# Mutating an antibody Fv against ribosomal protein bS20

A phenylalanine, the only aromatic residue at this site, sits in a loop between helices crowded with lysine and arginine. It belongs to the target, small ribosomal subunit protein bS20 from Chlamydiia. The binder is an antibody Fv of 225 residues. Every structure and binding effect here comes from computation, not experiment.

Target sequence: MATKKDGKKAKRPTADKRMIQNEKRRVQNKNFRSKVKTAIKAFDKAAKETNTESVQSTLSAAHALLDKAAKRGIFKLNKTRRTKSRLALRAAAIKA

Starting design: VH: DVQLQESGPGLVKPSQSLSLTCTVTGYSITSGYDWNWIRQFPGNELEWMGYISSSGSTSYNPSLKSRISITRDTSKNQFFLQLNPVTTEDTATYYCARLMDPTSEDAYWGQGTLVTVSA VL: DIKMTQSPSLMSASPGEKVTMTCSASSSDGFIYWYQQKPRSSPKPWIYLADSLASGVPARFSGSGSGTSYSLTISSMEAEDAATYYCQQDEDEAITFGAGTKLEIK

Folding the sequences together gives this model.
């Protein structure tokens, strides 16, 4: 870095491309978070209805999406593990 | 139809113990979720105090950890707050609640009970 | 040891105005929720996991944000929206509330 500013702005050919890529990634992560929330809501509905078959299928779906969210770095690993454990506890409290 | 209701004395002297009961109906406190105590000071600031989980594990606000205890009686579907010792700064409306968490969008709060700490 | 900062502490809006309030966390590791509280009532669930409306919440409400910065927006203020809004985070089995934003109707 120069000790004095030379008056030039830093110009990079990819500045606009990087802005577009950042926005695309933000939207993709938002959409993935929405999928996780939808899966958890489906589980919550199944648990409230005490529908044992739906509880197991929605639990599996939510667990899979939570694992994928952790792999993508959307959710932290510890939050994912805690959330999965809480879902499993609710499922186990519902007798078949 | 999950309902929570606080009960206990509304007036406590400084240096004594504050004890409150939360009675839960419509859901077993061992079936899931964390069961919280929250207080609201004059001026409306909310402070989370702690919870007891469906498995009986507790977590406390570090600012209260030396003075707080949360326990439960699963046969009565109740959980309890003890805060000892109290000062006038502990005057607040005390709520018990099941808060939103990553597993459910639902939340249920009791109506609140005012506790005044005064000599 | 998470701190939640809500801004502004007090605001007013006329019917039909767009309202935006913010919630900043000192850490990015928690889940974020919003509650609405009216006088003489307990807080109610309002926004779930930063951006999903709780049941019964009017569509004019929205939530957004990630990391340490979150907002609640009302696209068109209505008189019934006058309330105090609290953000809440859970992280590491600890829970923190913001100090609240009181929203008044002009």
């Amino acid at each position: 870095m120069a000790t004095k500013k030379d008056g030039k702005k830093a110009k990079r050919p990819t500045a606009d491309k990087r802005m577009i890529q950042n926005e695309k990634r933000r939207v993709q992560n938002k959409n993935f978070r929405s999928k996780v929330k939808t899966a958890i809501k489906a589980f919550d509905k199944a648990a409230k209805e005490t529908n044992t078959e739906s509880v197991q299928s929605t639990l599996s779906a939510a667990h899979a999406l939570l694992d994928k969210a952790a792999k993508r770095g959307i959710f932290k690993l510890n939050k994912t593990r805690r959330t999965k454990s809480r879902l499993a506890l609710r499922a186990a409290a519902i007798k078949a | 139809d999950v309902q929570l209701q606080e009960s206990g004395p509304g007036l406590v002297k400084p240096s004594q113990s504050l004890s409150l009961t939360c009675t839960v109906t419509g859901y077993s406190i061992t079936s899931g979720y964390d069961w919280n105590w929250i207080r609201q000071f004059p001026g409306n600031e909310l402070e989370w105090m702690g919870y007891i989980s469906s498995s009986g594990s507790t977590s406390y606000n570090p600012s209260l950890k030396s003075r707080i205890s949360i326990t439960r009686d699963t046969s009565k579907n109740q959980f309890f707050l003890q805060l000892n010792p109290v000062t006038t700064e502990d005057t607040a409306t005390y709520y018990c609640a099941r808060l939103m968490d990553p597993t459910s969008e639902d939340a249920y709060w009791g109506q609140g009970t005012l506790v005044t700490v005064s000599a | 040891d998470i701190k939640m900062t809500q801004s502004p502490s007090l605001m007013s809006a006329s019917p039909g105005e767009k309202v935006t309030m913010t919630c900043s966390a000192s850490s990015s590791d928690g889940f974020i929720y919003w509650y609405q509280q009216k006088p003489r009532s307990s807080p109610k669930p309002w926004i779930y996991l930063a951006d999903s409306l709780a049941s019964g919440v009017p569509a004019r409400f929205s939530g957004s944000g990630s990391g340490t910065s979150y907002s609640l927006t009302i696209s068109s203020m209505e008189a019934e929206d006058a309330a105090t809004y609290y953000c809440q985070q859970d992280e590491d089995e600890a829970i923190t509330f913001g100090a609240g934003t009181k929203l008044e109707i002009k």

Numbering runs sequentially along each chain and follows no antibody scheme. Each design is built on and compared with the template, the best design so far, which at first is the starting Fv.

## Design 1

Following heavy-chain p.Thr103Asp with light-chain p.Asp29Tyr and p.Leu53Gln, the complex shows essentially unchanged predicted binding.

In CDR-H3, heavy-chain Thr103 rests against target Thr83 and Leu87; aspartate keeps the leucine and forms salt bridges with target Arg86 and Arg90. In CDR-L1, tyrosine still touches target Lys76 but gives up the salt bridge there and a backbone hydrogen bond to Lys79. Light-chain position 53 is peripheral either way. Gains and losses may cancel, and the template stays.

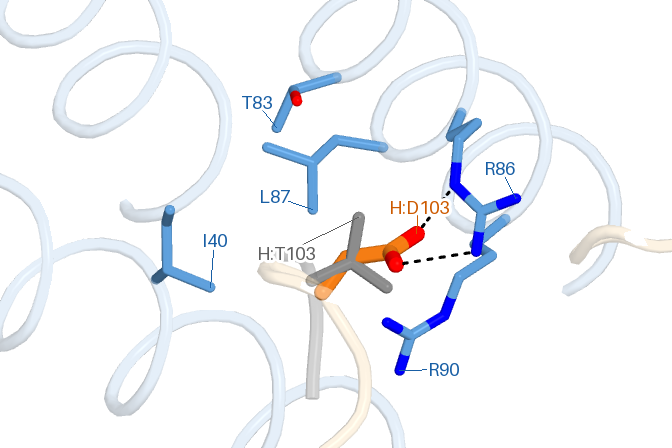
Heavy-chain p.Thr103Asp near target Thr83, Arg86, Leu87 and Arg90, with the old side chain gray, the new one orange and target residues blue. Throughout, dashed lines are the polar contacts of just the one model drawn; the description keeps to bonds found in a majority of the models.

## Design 2

In the heavy-chain p.Asp101Lys variant, the modelled hold on the target is about the same.

A CDR-H3 salt bridge to target Arg86 becomes a close approach of like charges, which would normally cost something. Heavy-chain Thr103 gains a backbone hydrogen bond to target Arg90, which may compensate, but the original bridge looks dispensable. The mutation is not kept.

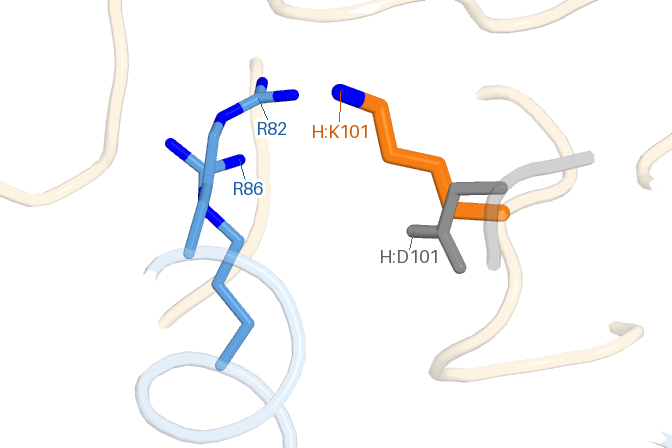
Heavy-chain p.Asp101Lys beside target Arg82 and Arg86.

## Design 3

For heavy-chain p.Asp34Asn and p.Asp101Asn with light-chain p.Glu93Tyr, the model expects binding to hold.

The neutral asparagines lose the aspartates' salt bridges to target Arg82 and Arg86, while tyrosine lies against Arg82 as the glutamate did. Light-chain Asp90 and Glu91 now pair with target Arg86 and Lys79, suggesting that neighbouring acids can stand in for one another. The template is unchanged.

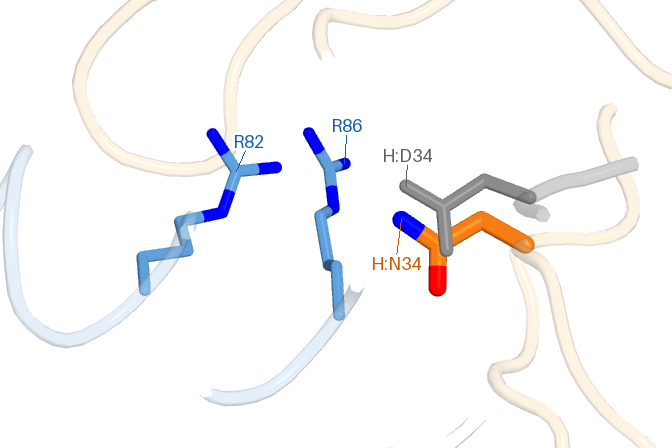
Heavy-chain p.Asp34Asn with target Arg82 and Arg86.

## Design 4

The heavy-chain p.Asp106Tyr variant shows similar predicted binding to the target.

This CDR-H3 aspartate is attracted to target Lys48 but sits close to target Asp44. Tyrosine removes both interactions and finds no lasting partner. The pose shifts, heavy-chain Glu105 takes over Lys48, and heavy-chain Tyr33 leaves target Arg90. With no net gain, the mutation is dropped.

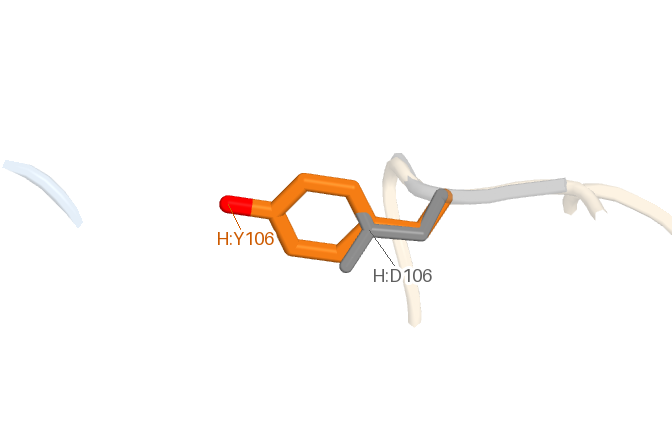
Heavy-chain p.Asp106Tyr, with the old binder laid onto the new pose and no target residue near enough to draw.

## Design 5

Consider heavy-chain p.Ser31Arg with light-chain p.Phe31Ala and p.Asp51Leu. Relative to the template, predicted affinity is greatly lowered.

No reliable pose emerges, so only the old contacts offer clues. Light-chain Phe31 lies against target Phe75 and Lys79, and light-chain Asp51 pairs with target Lys37. The mutations remove that ring and that charge while placing an arginine near target Arg90. Any of these could contribute, and none is kept.

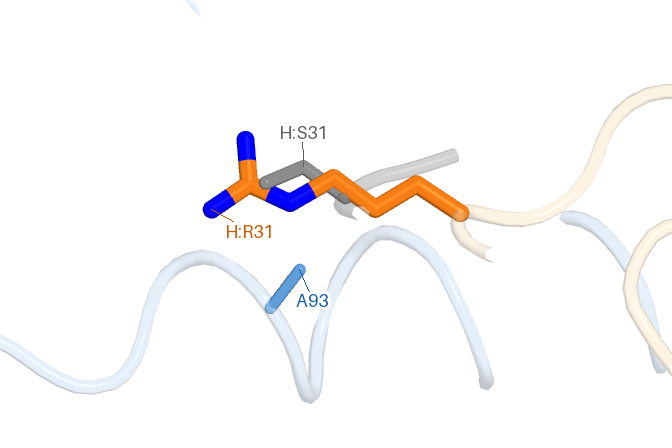
Heavy-chain p.Ser31Arg near target Ala93.

## Design 6

Following heavy-chain p.Ser31Phe, the Fv is predicted to bind about as strongly as before.

The CDR-H1 serine only grazes target Leu89, Arg90 and Ala93. Phenylalanine settles against Ala93, while light-chain Glu93 loses touch with target Arg82. This edge of the site seems to accept bulk without rewarding it, and the template stands.

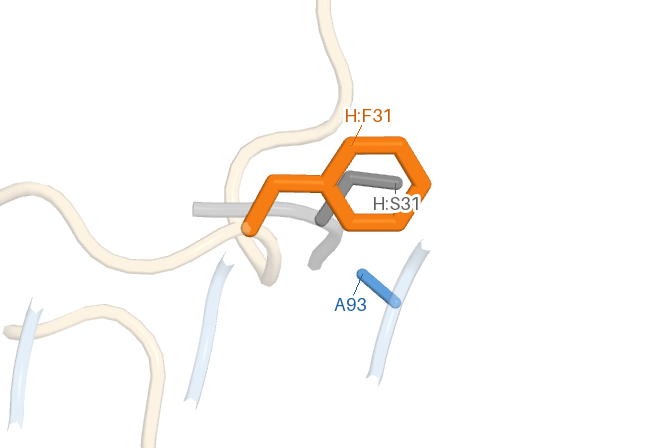
Heavy-chain p.Ser31Phe beside target Ala93.

## Design 7

Following heavy-chain p.Tyr27Trp and light-chain p.Phe31Leu, the complex shows no clear change in computed binding.

Tryptophan, like the tyrosine, only brushes target Arg90. Leucine meets target Phe75 and Lys79 more loosely than the ring does, so a sizeable aliphatic side chain appears adequate here. Neither mutation is carried forward.

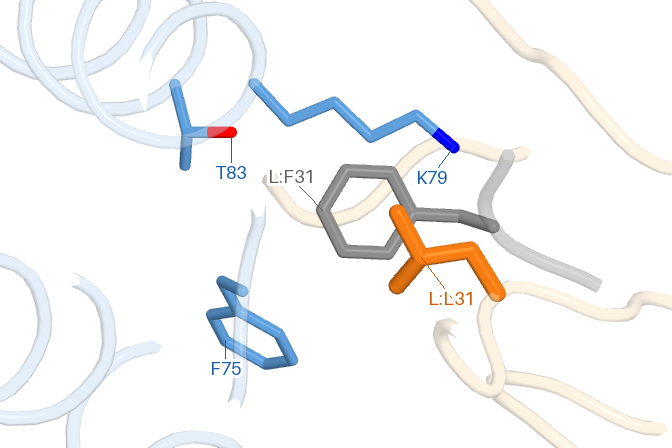
Light-chain p.Phe31Leu with target Phe75, Lys79 and Thr83.

## Design 8

In the variant with heavy-chain p.Tyr51Phe and light-chain p.Tyr48Phe, the predicted hold on the target is unchanged.

Each mutation removes a hydroxyl. The CDR-H2 residue loses its hydrogen bond to target Arg82, which light-chain Asp90 now bridges, and the light-chain framework ring still leans on target Lys41. Neither hydroxyl seems essential, and the template remains.

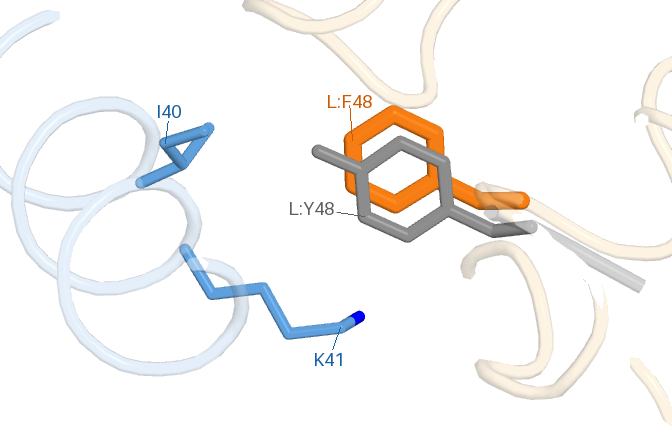
Light-chain p.Tyr48Phe beside target Ile40 and Lys41.

## Design 9

For heavy-chain p.Asp34Glu and p.Pro102Gln with light-chain p.Glu91Asp, the model expects binding to rise.

Proline at heavy-chain 102 can only press against target Thr83; glutamine keeps that contact and hydrogen-bonds to Thr83 and Arg86. The longer acid at heavy-chain 34 lies along Arg86 and keeps that salt bridge, but releases Arg82. Light-chain Asp90 now bridges both arginines, while the new light-chain Asp91 just reaches target Lys79.

The richer network around Arg86 plausibly explains the gain, though no single mutation can be credited. All three enter the template.

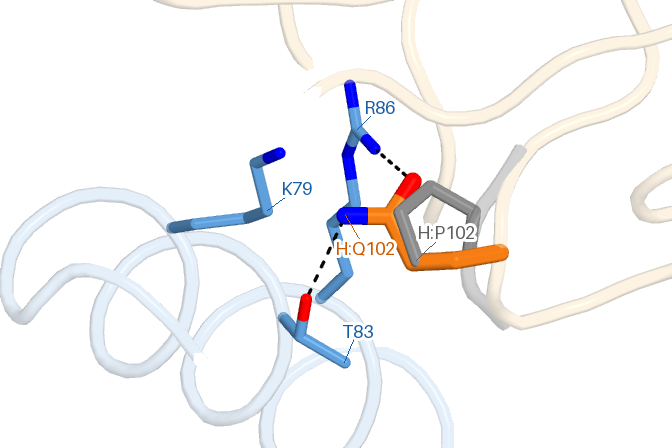
Heavy-chain p.Pro102Gln with target Lys79, Thr83 and Arg86.

## Design 10

The variant with heavy-chain p.Tyr33Ala and p.Ser104Ala and light-chain p.Phe31Val shows sharply reduced predicted binding.

It has no dependable pose. In the template, heavy-chain Tyr33 lies against and hydrogen-bonds to target Arg90, light-chain Phe31 covers target Phe75 and Lys79, and heavy-chain Ser104 is marginal. Removing both rings may strip away too much contact surface. The design is set aside.

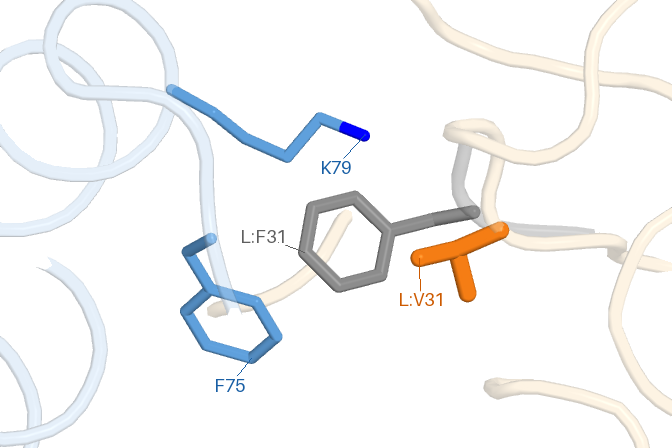
Light-chain p.Phe31Val, laid onto the earlier design's pose, with target Phe75 and Lys79.

## Design 11

Consider heavy-chain p.Thr103Asp and p.Ser104Thr with light-chain p.Ser52Leu. Computed affinity is lowered relative to the template.

The pose moves. Heavy-chain Asp103 bonds to target Thr83 and Arg86 but loses the threonine's contacts with Leu87 and Arg90, and heavy-chain Thr104 has no steady partner. In CDR-L2, leucine trades a hydrogen bond to target Lys41 for packing against Lys30 and Arg33. Heavy-chain Tyr33 also leaves Arg90, and heavy-chain Gln102 loses its bond to Arg86. The new salt bridge apparently cannot repay these losses, so the template stays.

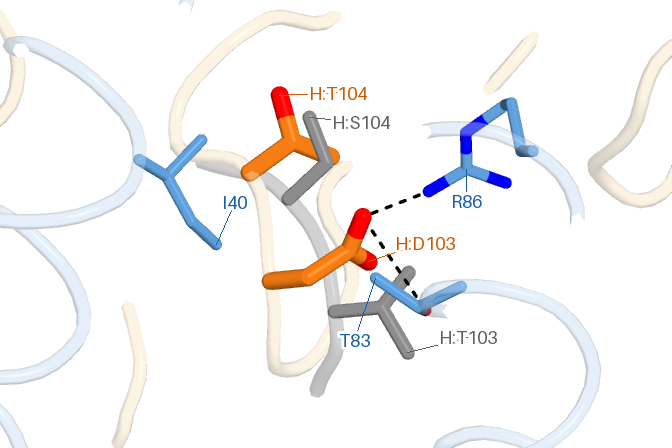
Heavy-chain p.Thr103Asp and p.Ser104Thr, with the old binder laid onto the new pose, near target Ile40, Thr83 and Arg86.

## Design 12

Following light-chain p.Asp51Gly and p.Asp90Glu, the Fv is expected to bind about as strongly as before.

Glycine gives up the salt bridge to target Lys37, while the longer CDR-L3 acid still bridges target Arg82 and Arg86. In a shifted pose, heavy-chain Tyr33 leaves target Arg90 and heavy-chain Gln102 reaches target Ile40. Either acid seems to suit light-chain 90, but neither mutation is adopted.

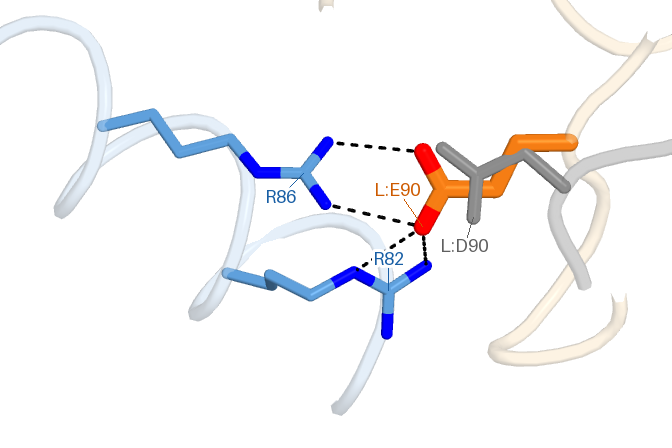
Light-chain p.Asp90Glu with target Arg82 and Arg86.

## Design 13

Following heavy-chain p.Met100Asp and p.Thr103Asp, the complex shows severely impaired predicted binding.

No pose can be trusted. Heavy-chain Met100 has no regular target contact, whereas Thr103 meets target Arg86, Leu87 and Arg90. Since aspartate at 103 is tolerated in design 1, the methionine may help shape CDR-H3, or this already acidic loop may be overloaded with charge. Both mutations are discarded.

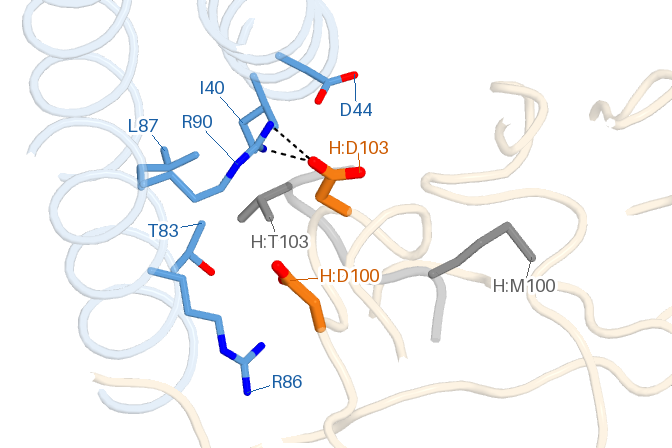
Heavy-chain p.Thr103Asp and p.Met100Asp near target Asp44, Arg86, Leu87 and Arg90.

## Design 14

In the light-chain p.Asp29Val variant, the predicted hold on the target is much stronger.

The aspartate pairs with target Lys76 and makes a backbone hydrogen bond to Lys79; valine only skims target Arg33. The lysines find new partners, with light-chain Asp91 bridging Lys76 and light-chain Asp90 bridging Lys79. Heavy-chain Gln102 gains packing against target Ile40 while losing its bond to Arg86, and light-chain Phe31 leaves Lys79.

The aspartate may have been competing with better-placed CDR-L3 acids. Yet design 1 also removes it, using bulkier tyrosine alongside other mutations, without benefit, so side-chain shape or context probably matters too. Valine joins the template.

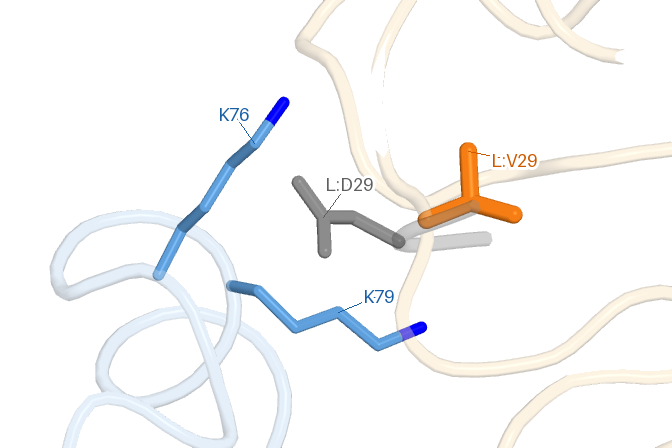
Light-chain p.Asp29Val with target Lys76 and Lys79.

## Design 15

For light-chain p.Asp51Gln and p.Asp92Glu, the model expects binding to rise.

Glutamine loses the salt bridge to target Lys37. In CDR-L3, glutamate loses the aspartate's backbone hydrogen bond to target Arg82 and sits just within reach of Lys76 and Arg82. These contacts do not explain the gain. Both mutations pass into the template.

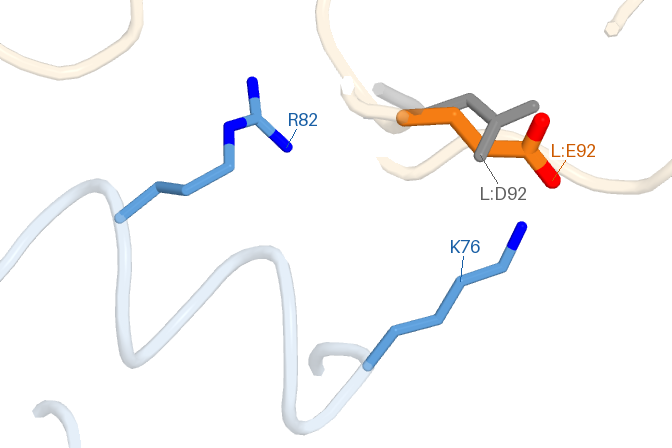
Light-chain p.Asp92Glu near target Lys76 and Arg82.

## Design 16

The variant with heavy-chain p.Glu34Asp, p.Met100Phe and p.Gln102Pro shows greatly reduced predicted binding.

Two of these restore starting residues. Aspartate still bridges target Arg86 but no longer lies along it. Proline meets target Phe75 and Lys79 in place of Ile40 and Thr83, and cannot supply glutamine's hydrogen bond. Light-chain Asp90 loses its bridge to Arg86, and light-chain Asp91 its bridges to Lys76 and Lys79.

This agrees with design 9, although the phenylalanine, which makes no stable target contact, could also disturb CDR-H3. The template is retained.

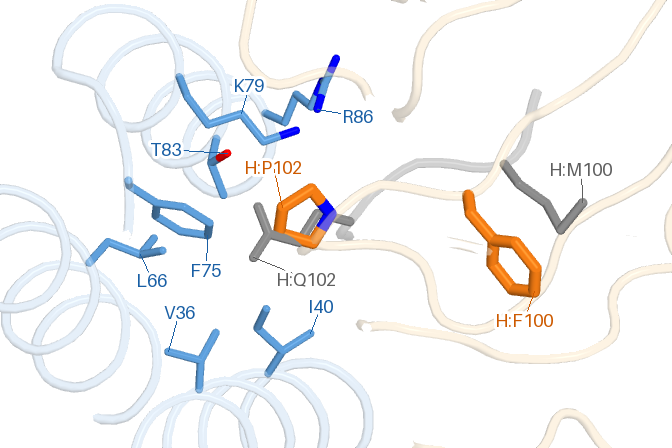
Heavy-chain p.Gln102Pro and p.Met100Phe near target Ile40, Phe75, Lys79, Thr83 and Arg86.

## Design 17

Consider heavy-chain p.Thr30Ile. Predicted affinity is neither clearly raised nor lowered.

Both side chains only graze target Ala93, so added hydrophobicity probably has little to act on at this edge of CDR-H1. The mutation is not kept.

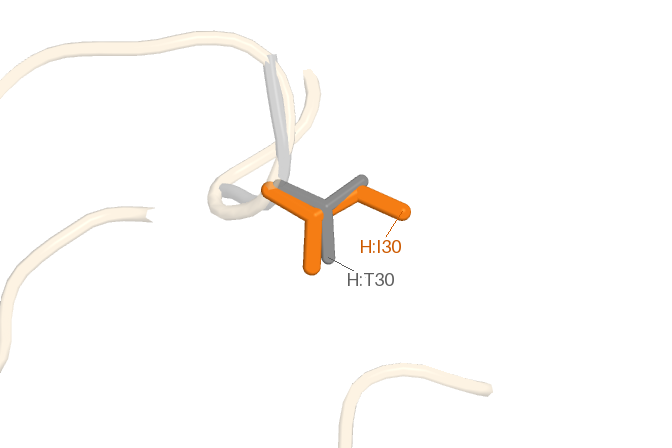
Heavy-chain p.Thr30Ile, with no target residue near enough to draw.

## The final template

Design 15 is the best overall, with a confidently modelled interface and far better predicted binding than the start. It carries heavy-chain p.Asp34Glu and p.Pro102Gln and light-chain p.Asp29Val, p.Asp51Gln, p.Glu91Asp and p.Asp92Glu.

Final design: VH: DVQLQESGPGLVKPSQSLSLTCTVTGYSITSGYEWNWIRQFPGNELEWMGYISSSGSTSYNPSLKSRISITRDTSKNQFFLQLNPVTTEDTATYYCARLMDQTSEDAYWGQGTLVTVSA VL: DIKMTQSPSLMSASPGEKVTMTCSASSSVGFIYWYQQKPRSSPKPWIYLAQSLASGVPARFSGSGSGTSYSLTISSMEAEDAATYYCQQDDEEAITFGAGTKLEIK

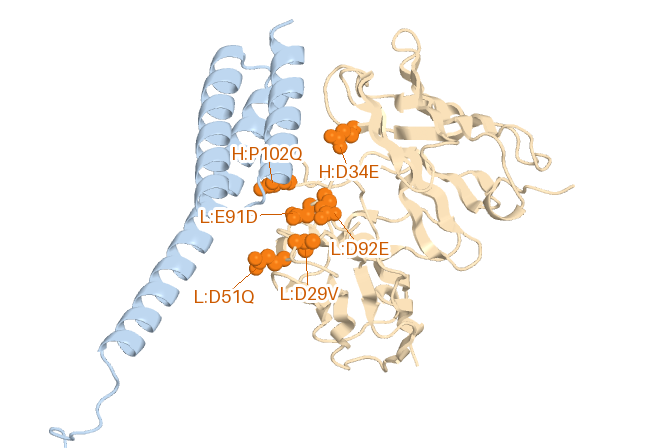
The final complex, with the target pale blue, the binder pale orange and side chains that differ from the start as orange spheres.

## What this target wants

The predictions favor well-placed acids facing the target's basic run of Lys76, Lys79, Arg82 and Arg86. Light-chain Asp90 serves the arginines and light-chain Asp91 the lysines. Heavy-chain Glu34 and Asp101 also meet Arg86, though Asp101 is replaceable in the starting Fv.

They favor uncharged side chains around these bridges: heavy-chain Gln102 to pack against target Ile40 and hydrogen-bond to Thr83, heavy-chain Thr103 against Leu87, heavy-chain Tyr33 along Arg90, and a large hydrophobic residue at light-chain 31 against Phe75. Valine in place of aspartate at light-chain 29 gives the only large gain traceable to one mutation.

The predictions argue against adding acids simply because the target is basic, and show no reward for enlarging heavy-chain 27, 30 or 31. Designs that shrink light-chain Phe31 to alanine or valine, or replace heavy-chain Met100, all fare far worse. Each carries other mutations too, but those changes are the first to avoid.